# Shaping a minibinder against a TIGR02301 family protein

The binder covers a mostly helical surface of a TIGR02301 family protein from Parvibaculaceae, where leucines, alanines and a tryptophan lie among charged side chains. All structures and effects described here are a model's predictions and have not been verified by experiment.

Target sequence: MLIALSLMMTVAAADPARANPILEDGLSRLAGTLGAVHYLRTLCRPSEGQQWRNKMLDILSSNDIDQASRNALIGAFNAGYSRQQSAHSRCTAAAANLGNTYARQGAQQARQLAGRLGS

Starting binder, 78 residues: MSKKSRKFLEFLLKFLEKRKKKKGKETEELIKLIKEILKKGKTSKLVEAFLYLAFFLMTEPEDQKEYEKEKKKIKKEA

Predicted structure:
Amino acid sequence: MLIALSLMMTVAAADPARANPILEDGLSRLAGTLGAVHYLRTLCRPSEGQQWRNKMLDILSSNDIDQASRNALIGAFNAGYSRQQSAHSRCTAAAANLGNTYARQGAQQARQLAGRLGS
Amino acid sequence: MSKKSRKFLEFLLKFLEKRKKKKGKETEELIKLIKEILKKGKTSKLVEAFLYLAFFLMTEPEDQKEYEKEKKKIKKEA
Repeated sequence: MLIALSLMMTVAAADPARANPILEDGLSRLAGTLGAVHYLRTLCRPSEGQQWRNKMLDILSSNDIDQASRNALIGAFNAGYSRQQSAHSRCTAAAANLGNTYARQGAQQARQLAGRLGS
Repeated sequence: MSKKSRKFLEFLLKFLEKRKKKKGKETEELIKLIKEILKKGKTSKLVEAFLYLAFFLMTEPEDQKEYEKEKKKIKKEA
């Protein structure tokens, strides 16, 4: 029901990290996916609370991500949340299944990003 | 690689390996990646955040609770 990201976390001044267009695009897709997960999981499993938003914030706190990129990723997260909020008003079987689908997609996206950075 | 990062990666790897028969290919792919990172000896906080996120996205709340219990048990015994 509520917009997932009601507060923007203020962090220390971002370093001018080298923008990798593929990494930036991958992060944007992950952020949107997490927004969808946050809405659908909170809709169907309210006890999960803020965990997906908090995990997104942990990623955004990295010194490798500058402030302009953080703002854009918060926007992508909020857009993903709002899209699902507009489509699903209550926890149905379809909403729960979609939440699981986005969770699998997000896990693959996060693993791919870790692989690109860690390999 | 810092001692803290290695401890995190090894704990996560051990947890996943105990449960890989239940979790299928997604678990095996994450295990493989963690092993590669440990072998190379290079990581970052961002990489670790992505691994942690992937773990939580692919697991059920019961697995997540068990992860936290095992984490606390090891911390208590240390």

The binder meets the target mainly through its second and third helices and the loop that follows. Each mutant is built on, and compared with, the template, meaning the best design so far.

## 1. L46→I/A54→D

In the binder's third helix, L46 rests on target S62 and L117, while A54 grazes target A107, A110 and R111. With L46→I/A54→D, predicted affinity stays about where it was, and the template stands.

I46 trades L117 for target D64 and I65. D54 forms a salt bridge with R111, but binder E29 and L30 stop packing on that arginine, so gains and losses may cancel.

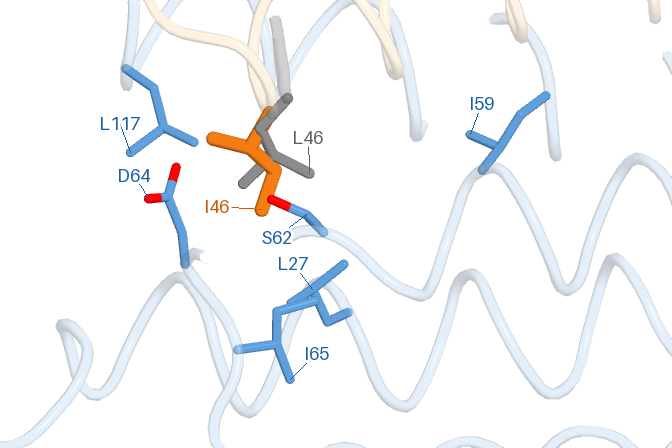
L46→I with target S62, D64, I65 and L117; the old side chain is gray, the new one orange and the target's residues blue. These views use one predicted model apiece and draw its polar contacts as dashes; the text follows the consensus of the predictions, so the two can differ.

## 2. V47→I/F56→L

On the same helix, binder V47 touches target L117, and F56 lies against target W52 and K55. The computed verdict on V47→I/F56→L is beneficial, and this mutant becomes the template.

Both new residues keep the same partners. A subtly better fit is possible, but the contacts neither explain the gain nor show which substitution earns it.

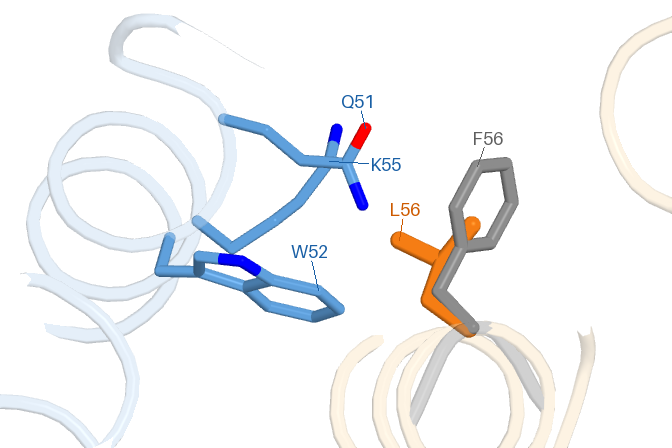
F56→L beside target Q51, W52 and K55.

## 3. L51→V/L53→D

Binder L51 touches target A114, and L53 nestles among target L30, L34, W52, K55 and A110. Introduced into the template, L51→V/L53→D severely compromises predicted affinity.

V51 hardly reaches A114, and D53 only brushes target K55 and I59. A carboxylate is costly to strip of water, so it probably suits this oily pocket poorly, though the shorter valine may contribute.

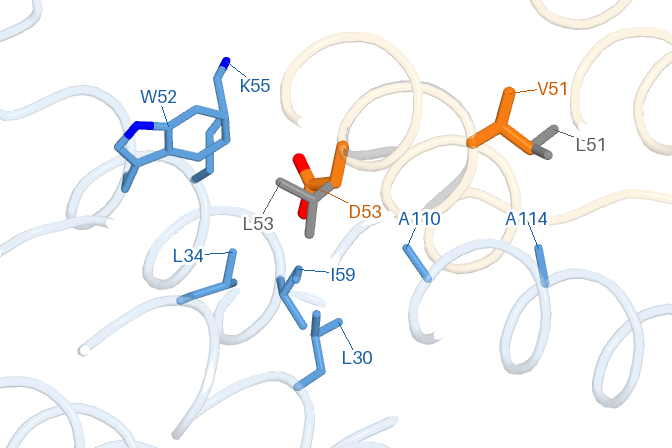
L53→D and L51→V with target L30, L34, W52, K55 and A114.

## 4. E28→K/F50→L/K73→E

Binder E28 and K73 have no lasting target contact, whereas F50 spreads over target L23, L27, L30, I59, L113, A114 and L117. For E28→K/F50→L/K73→E, the modelled interface binds about the same, so the template is kept.

The reversed charges remain clear of the target. L50 covers only target A110, L113 and A114, which suggests that the ring's wider reach is dispensable.

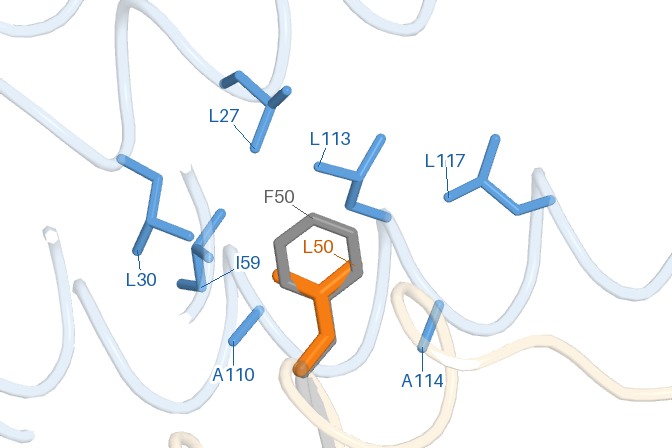
F50→L among target L27, L30, I59, L113, A114 and L117.

## 5. L46→H/A49→L/L53→K

In the template, L46 contacts target D64 and L117, A49 skims target I59, and L53 fills the pocket by target L30 and L34. Once L46→H/A49→L/L53→K is introduced, the predicted interaction weakens sharply.

No reliable bound arrangement emerges, so new contacts cannot be read. A charge at binder position 53 is again a suspect, although either other substitution could share the blame.

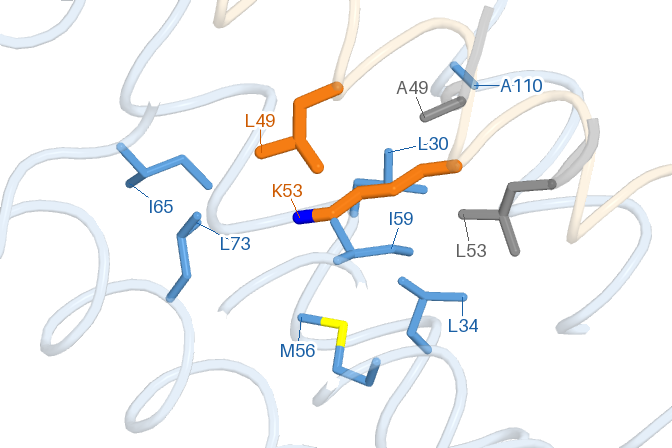
L53→K and A49→L near target L30, L34, M56 and I59.

## 6. L33→F/Q64→E

Binder L33, in the second helix, lies on target R111, A114 and G115; Q64, in the fourth, just reaches target Q51. L33→F/Q64→E greatly weakens predicted binding.

F33 keeps A114 and G115 but loses R111, and E64 still only grazes Q51. The ring may be too bulky, or the new charge unwelcome near target E48, but such small contact changes hardly account for the drop.

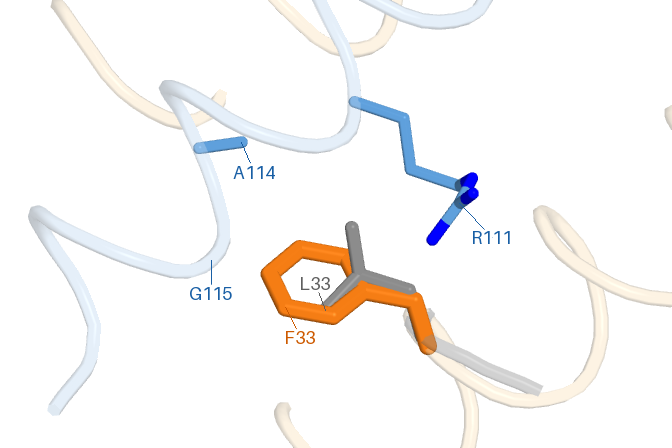
L33→F against target R111, A114 and G115.

## 7. F50→L/M58→I

Binder F50 spans the hydrophobic patch around target L113, while M58 makes glancing contact with target A107. With F50→L/M58→I, expected affinity is essentially unchanged, as is the template.

L50 again settles on target A110, L113 and A114, and I58 stays peripheral. Leucine apparently supplies enough nonpolar surface at position 50.

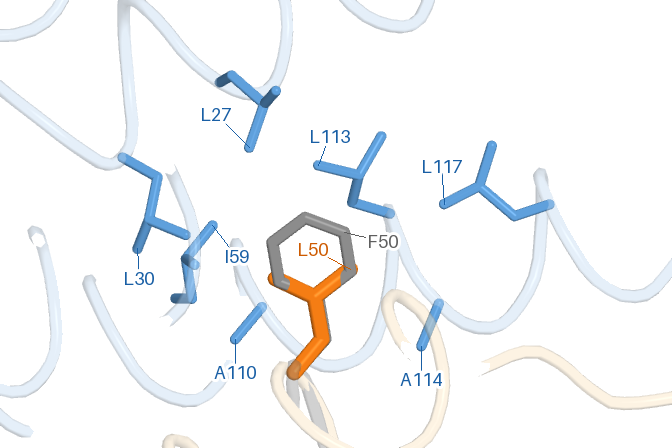
F50→L with target A110, L113, A114 and L117.

## 8. L30→Y/Y52→F/A54→K

Binder L30 leans on target R111, Y52 on target K55, and A54 on target A107. The predicted verdict on L30→Y/Y52→F/A54→K is strongly detrimental.

The model cannot place this mutant with confidence. Lysine at 54 would put positive charge near R111, where aspartate was tolerated, so repulsion is plausible, but the other substitutions cannot be cleared.

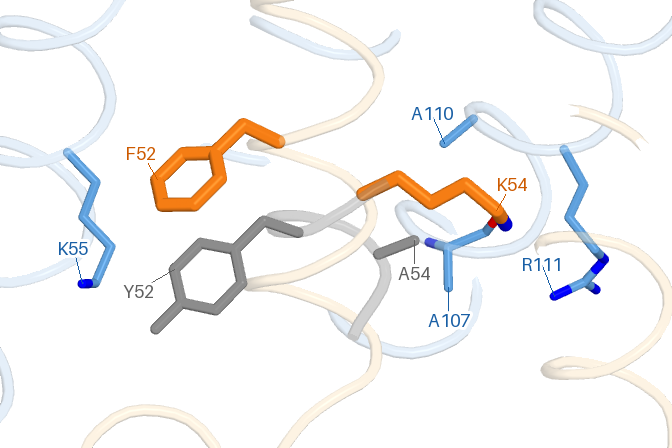
A54→K and Y52→F near target K55, A107, A110 and R111.

## 9. F50→L/L56→Y/E77→K

Binder F50 covers the patch around target L113, L56 meets target W52 and K55, and E77 has no stable partner on the target. Introduced together, F50→L/L56→Y/E77→K roughly conserves computed affinity, and the template stays.

L50 makes its familiar smaller footprint, Y56 keeps both partners, and K77 remains unengaged. Position 56 seems able to house a ring.

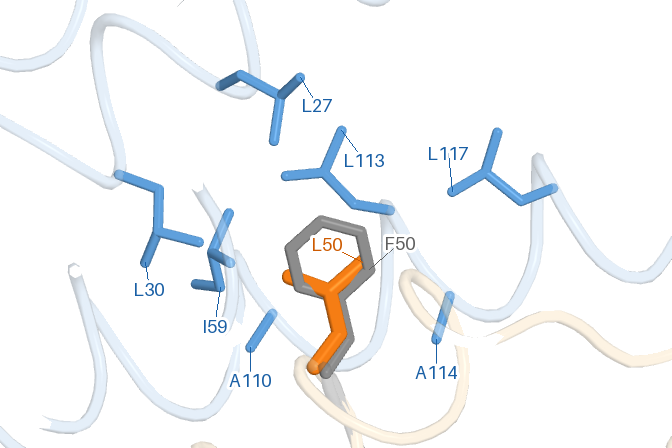
F50→L beside target L27, L30, A110, L113 and A114.

## 10. E29→V/L57→F/E60→Y

Binder E29 lies against target R111, and L57 sits among target L34, V37, W52, A103, G106 and A107. E60, in the following loop, forms a salt bridge with target R45. For E29→V/L57→F/E60→Y, the interface is predicted to bind far worse.

The binder shifts. V29 touches R111 and target A114, while F57 leaves V37 and W52 for target L30 and T33. Y60 loses its hold on the target, and the salt bridge from binder E26 to R111 also breaks. An oversized ring at 57 and the lost charge pairs may all contribute.

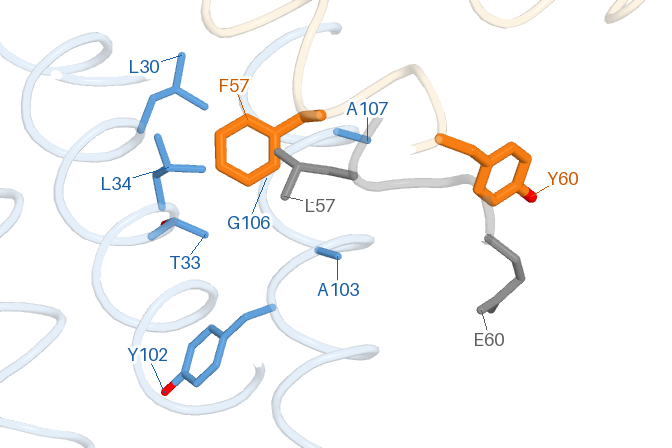
L57→F and E60→Y, with target L30, T33, L34, A103, G106 and A107.

## 11. L51→V/L53→Y/E60→Y

Binder L51 contacts target A114, L53 occupies its hydrophobic pocket, and E60 pairs with target R45. Once L51→V/L53→Y/E60→Y is introduced, the modelled interaction becomes much weaker.

The binder again moves. V51 nearly loses A114, Y53 meets target L34, M56 and I59, and Y60 lies on R45 without a salt bridge. Tyrosine may fit the pocket poorly, but the other two substitutions have each appeared in a much weaker mutant already.

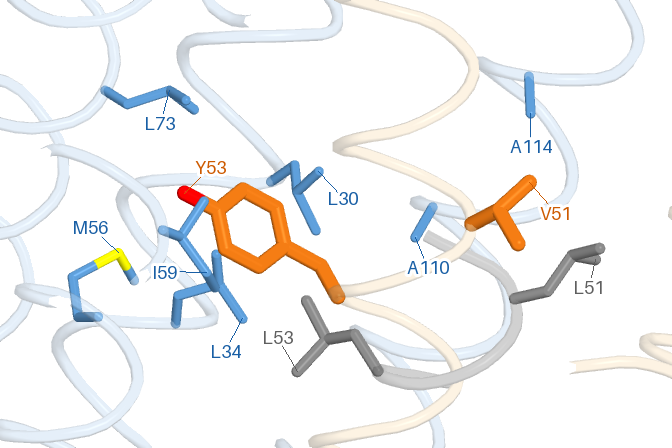
L53→Y and L51→V with target L30, L34, M56, I59 and A114.

## 12. E26→D/I47→P

Binder E26 touches target Q108 and forms a salt bridge with target R111, while I47 rests on target L117. E26→D/I47→P weakens predicted binding.

The shorter D26 keeps the bridge but loses Q108. P47 still meets L117, yet proline lacks a backbone amide hydrogen and may disturb the third helix.

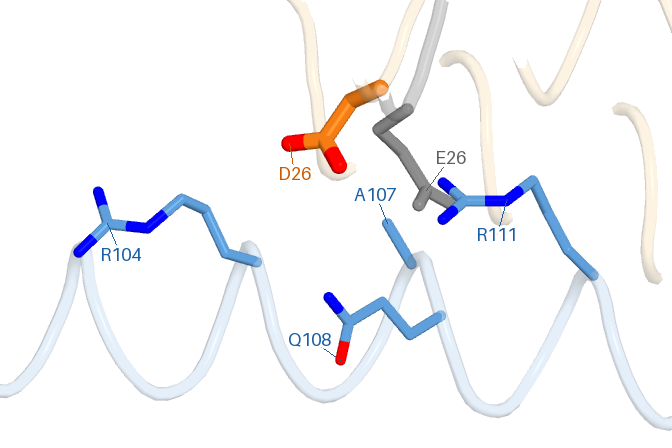
E26→D near target Q108 and R111.

## 13. L46→Y/L56→F

Binder L46 touches target D64 and L117, and L56 touches target W52 and K55. With L46→Y/L56→F, predicted affinity falls steeply.

Y46 abandons L117 for target L23, N63 and I65, with a backbone hydrogen bond to N63. F56 adds target Q51, while binder L53 loses W52 and L57 loses target V37. Since F56 was present in the starting design, Y46 is the likelier cause, perhaps by unsettling the helix's packing.

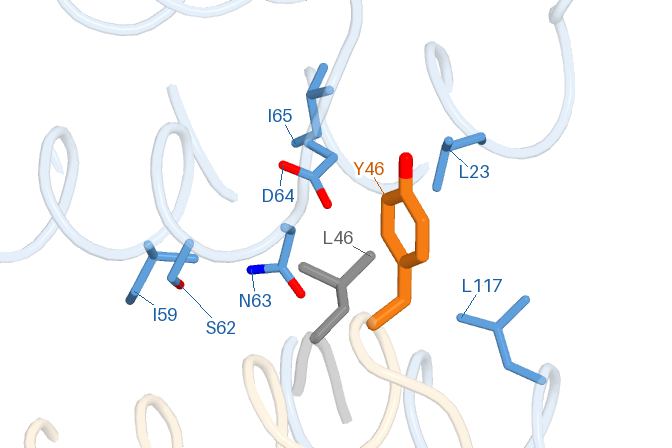
L46→Y among target L23, N63, D64, I65 and L117.

## 14. L46→F/L56→R/L57→V

Binder L46 meets target D64 and L117, L56 meets target W52 and K55, and L57 fills the hollow by target L34 and A103. The computed verdict on L46→F/L56→R/L57→V is heavily detrimental.

The binder's placement is too uncertain to assign contacts. A ring at 46, a positive charge beside K55 and an underfilled hollow are all possible causes.

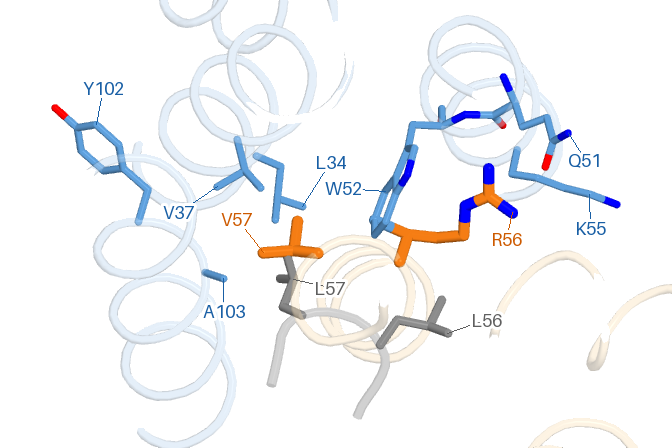
L57→V and L56→R near target L34, V37, W52, K55 and A103.

## 15. L33→V/Y52→E/D63→E

Binder L33 covers target R111, A114 and G115, Y52 lies along target K55, and D63 makes no persistent target contact. Introduced into the binder, L33→V/Y52→E/D63→E improves predicted affinity, and this mutant is the new template.

V33 touches only R111, E63 stays free, and E52 forms a salt bridge with K55. Binder A54 now also packs against target A110 and R111, and T59 gains a backbone hydrogen bond to target R45. The new charge pair is an attractive explanation, but no mutant isolates it.

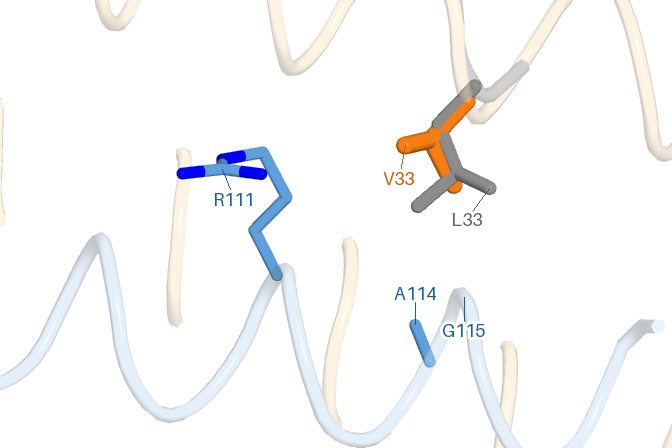
L33→V beside target R111, A114 and G115.

## 16. E60→F/Q64→D

In this template, E60 pairs with target R45, and Q64 hydrogen-bonds to target E48 and Q51. For E60→F/Q64→D, the modelled interface binds worse.

F60 scarcely touches R45, D64 disengages, and binder T59 and P61 lose R45 as well. This polar edge probably needs matched partners: phenylalanine has no charge, and aspartate is short and shares the charge of E48.

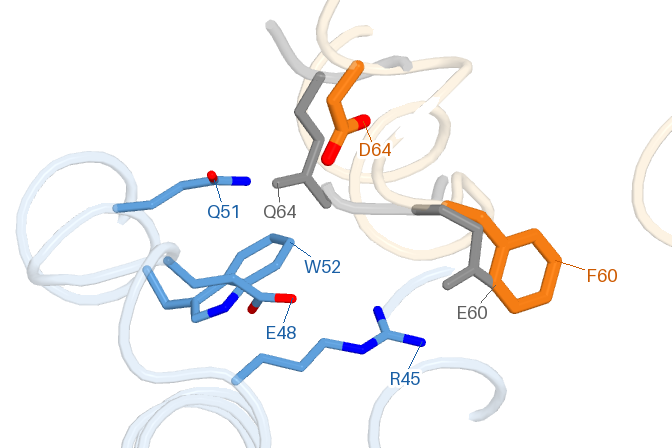
Q64→D and E60→F with target R45, E48 and Q51.

## 17. I47→Y/A49→V/A54→V

Binder I47 rests on target L117, A49 brushes target I59, and A54 fits against target A107, A110 and R111. Once I47→Y/A49→V/A54→V is introduced, the predicted interaction weakens greatly.

Y47 adds target A114 and G118, V49 presses on target D58 and I59, and V54 loses A107. Binder E29, L30 and V33 all stop packing on R111, and E52 ends up near the like-charged D58. The combined bulk may wedge the second helix away.

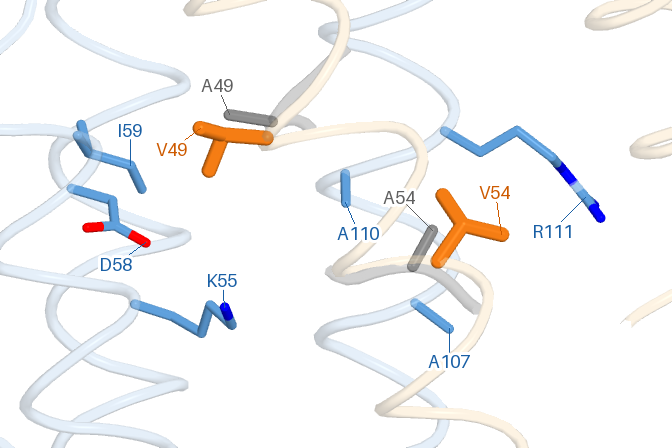
A54→V and A49→V with target D58, I59, A107, A110 and R111.

## 18. T59→Q/Q64→N

Binder T59 makes a backbone hydrogen bond to target R45, and Q64 bonds to target E48 and Q51. T59→Q/Q64→N lowers expected affinity.

Those hydrogen bonds disappear. Q59 only grazes target R41, and N64 grazes target Q51 and W52. Asparagine keeps the amide but is one carbon shorter, so reach may matter.

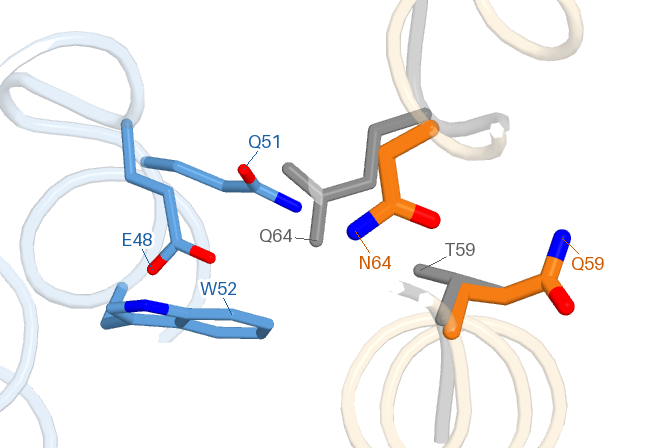
Q64→N and T59→Q near target E48, Q51 and W52.

## 19. I47→W/L53→M

Binder I47 contacts target L117, and L53 sits among target L30, L34, W52, K55 and A110. With I47→W/L53→M, predicted affinity falls.

W47 reaches L117 and target G118, while binder L46 loses L117. M53 retains L34 and K55 and adds target I59, but gives up the rest. The pocket may prefer leucine's branched shape, or the tryptophan may crowd its neighbor.

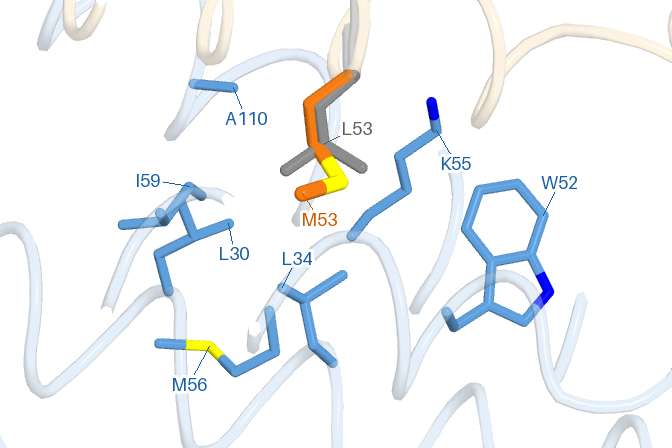
L53→M among target L30, L34, W52, K55, I59 and A110.

## What this target wants from a binder

The best design is mutant 15, which carries L33→V/V47→I/Y52→E/F56→L/D63→E. It is predicted to bind better than the starting design, with a confidently modelled interface.

Final sequence: MSKKSRKFLEFLLKFLEKRKKKKGKETEELIKVIKEILKKGKTSKLIEAFLELAFLLMTEPEEQKEYEKEKKKIKKEA

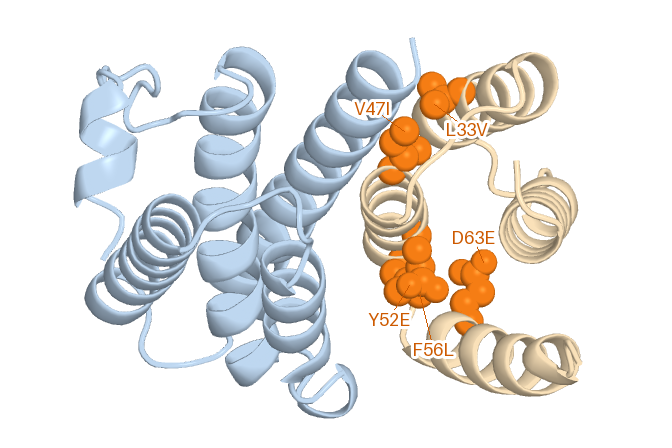
The final complex, with the target pale blue, the binder pale orange and the side chains that differ from the start as orange spheres.

The predictions favor a hydrophobic third helix, with leucines at binder positions 53 and 57 seated around target L34 and W52. Position 50 accepts phenylalanine or leucine against target L113 and A114. Medium aliphatic residues suit 46 and 47 near target L117, as well as 33, 51 and 56, and alanine fits at 54.

Around this core, they favor complementary polar groups: binder E26 with target R111, E52 with target K55, E60 with target R45, and Q64 with target E48 and Q51.

They disfavor charge at binder position 53, rings at 33, 46, 47, 53, 57 or 60, proline at 47, and shortened side chains at 26 or 64. Because every mutant combines substitutions, these preferences remain inferences about individual positions.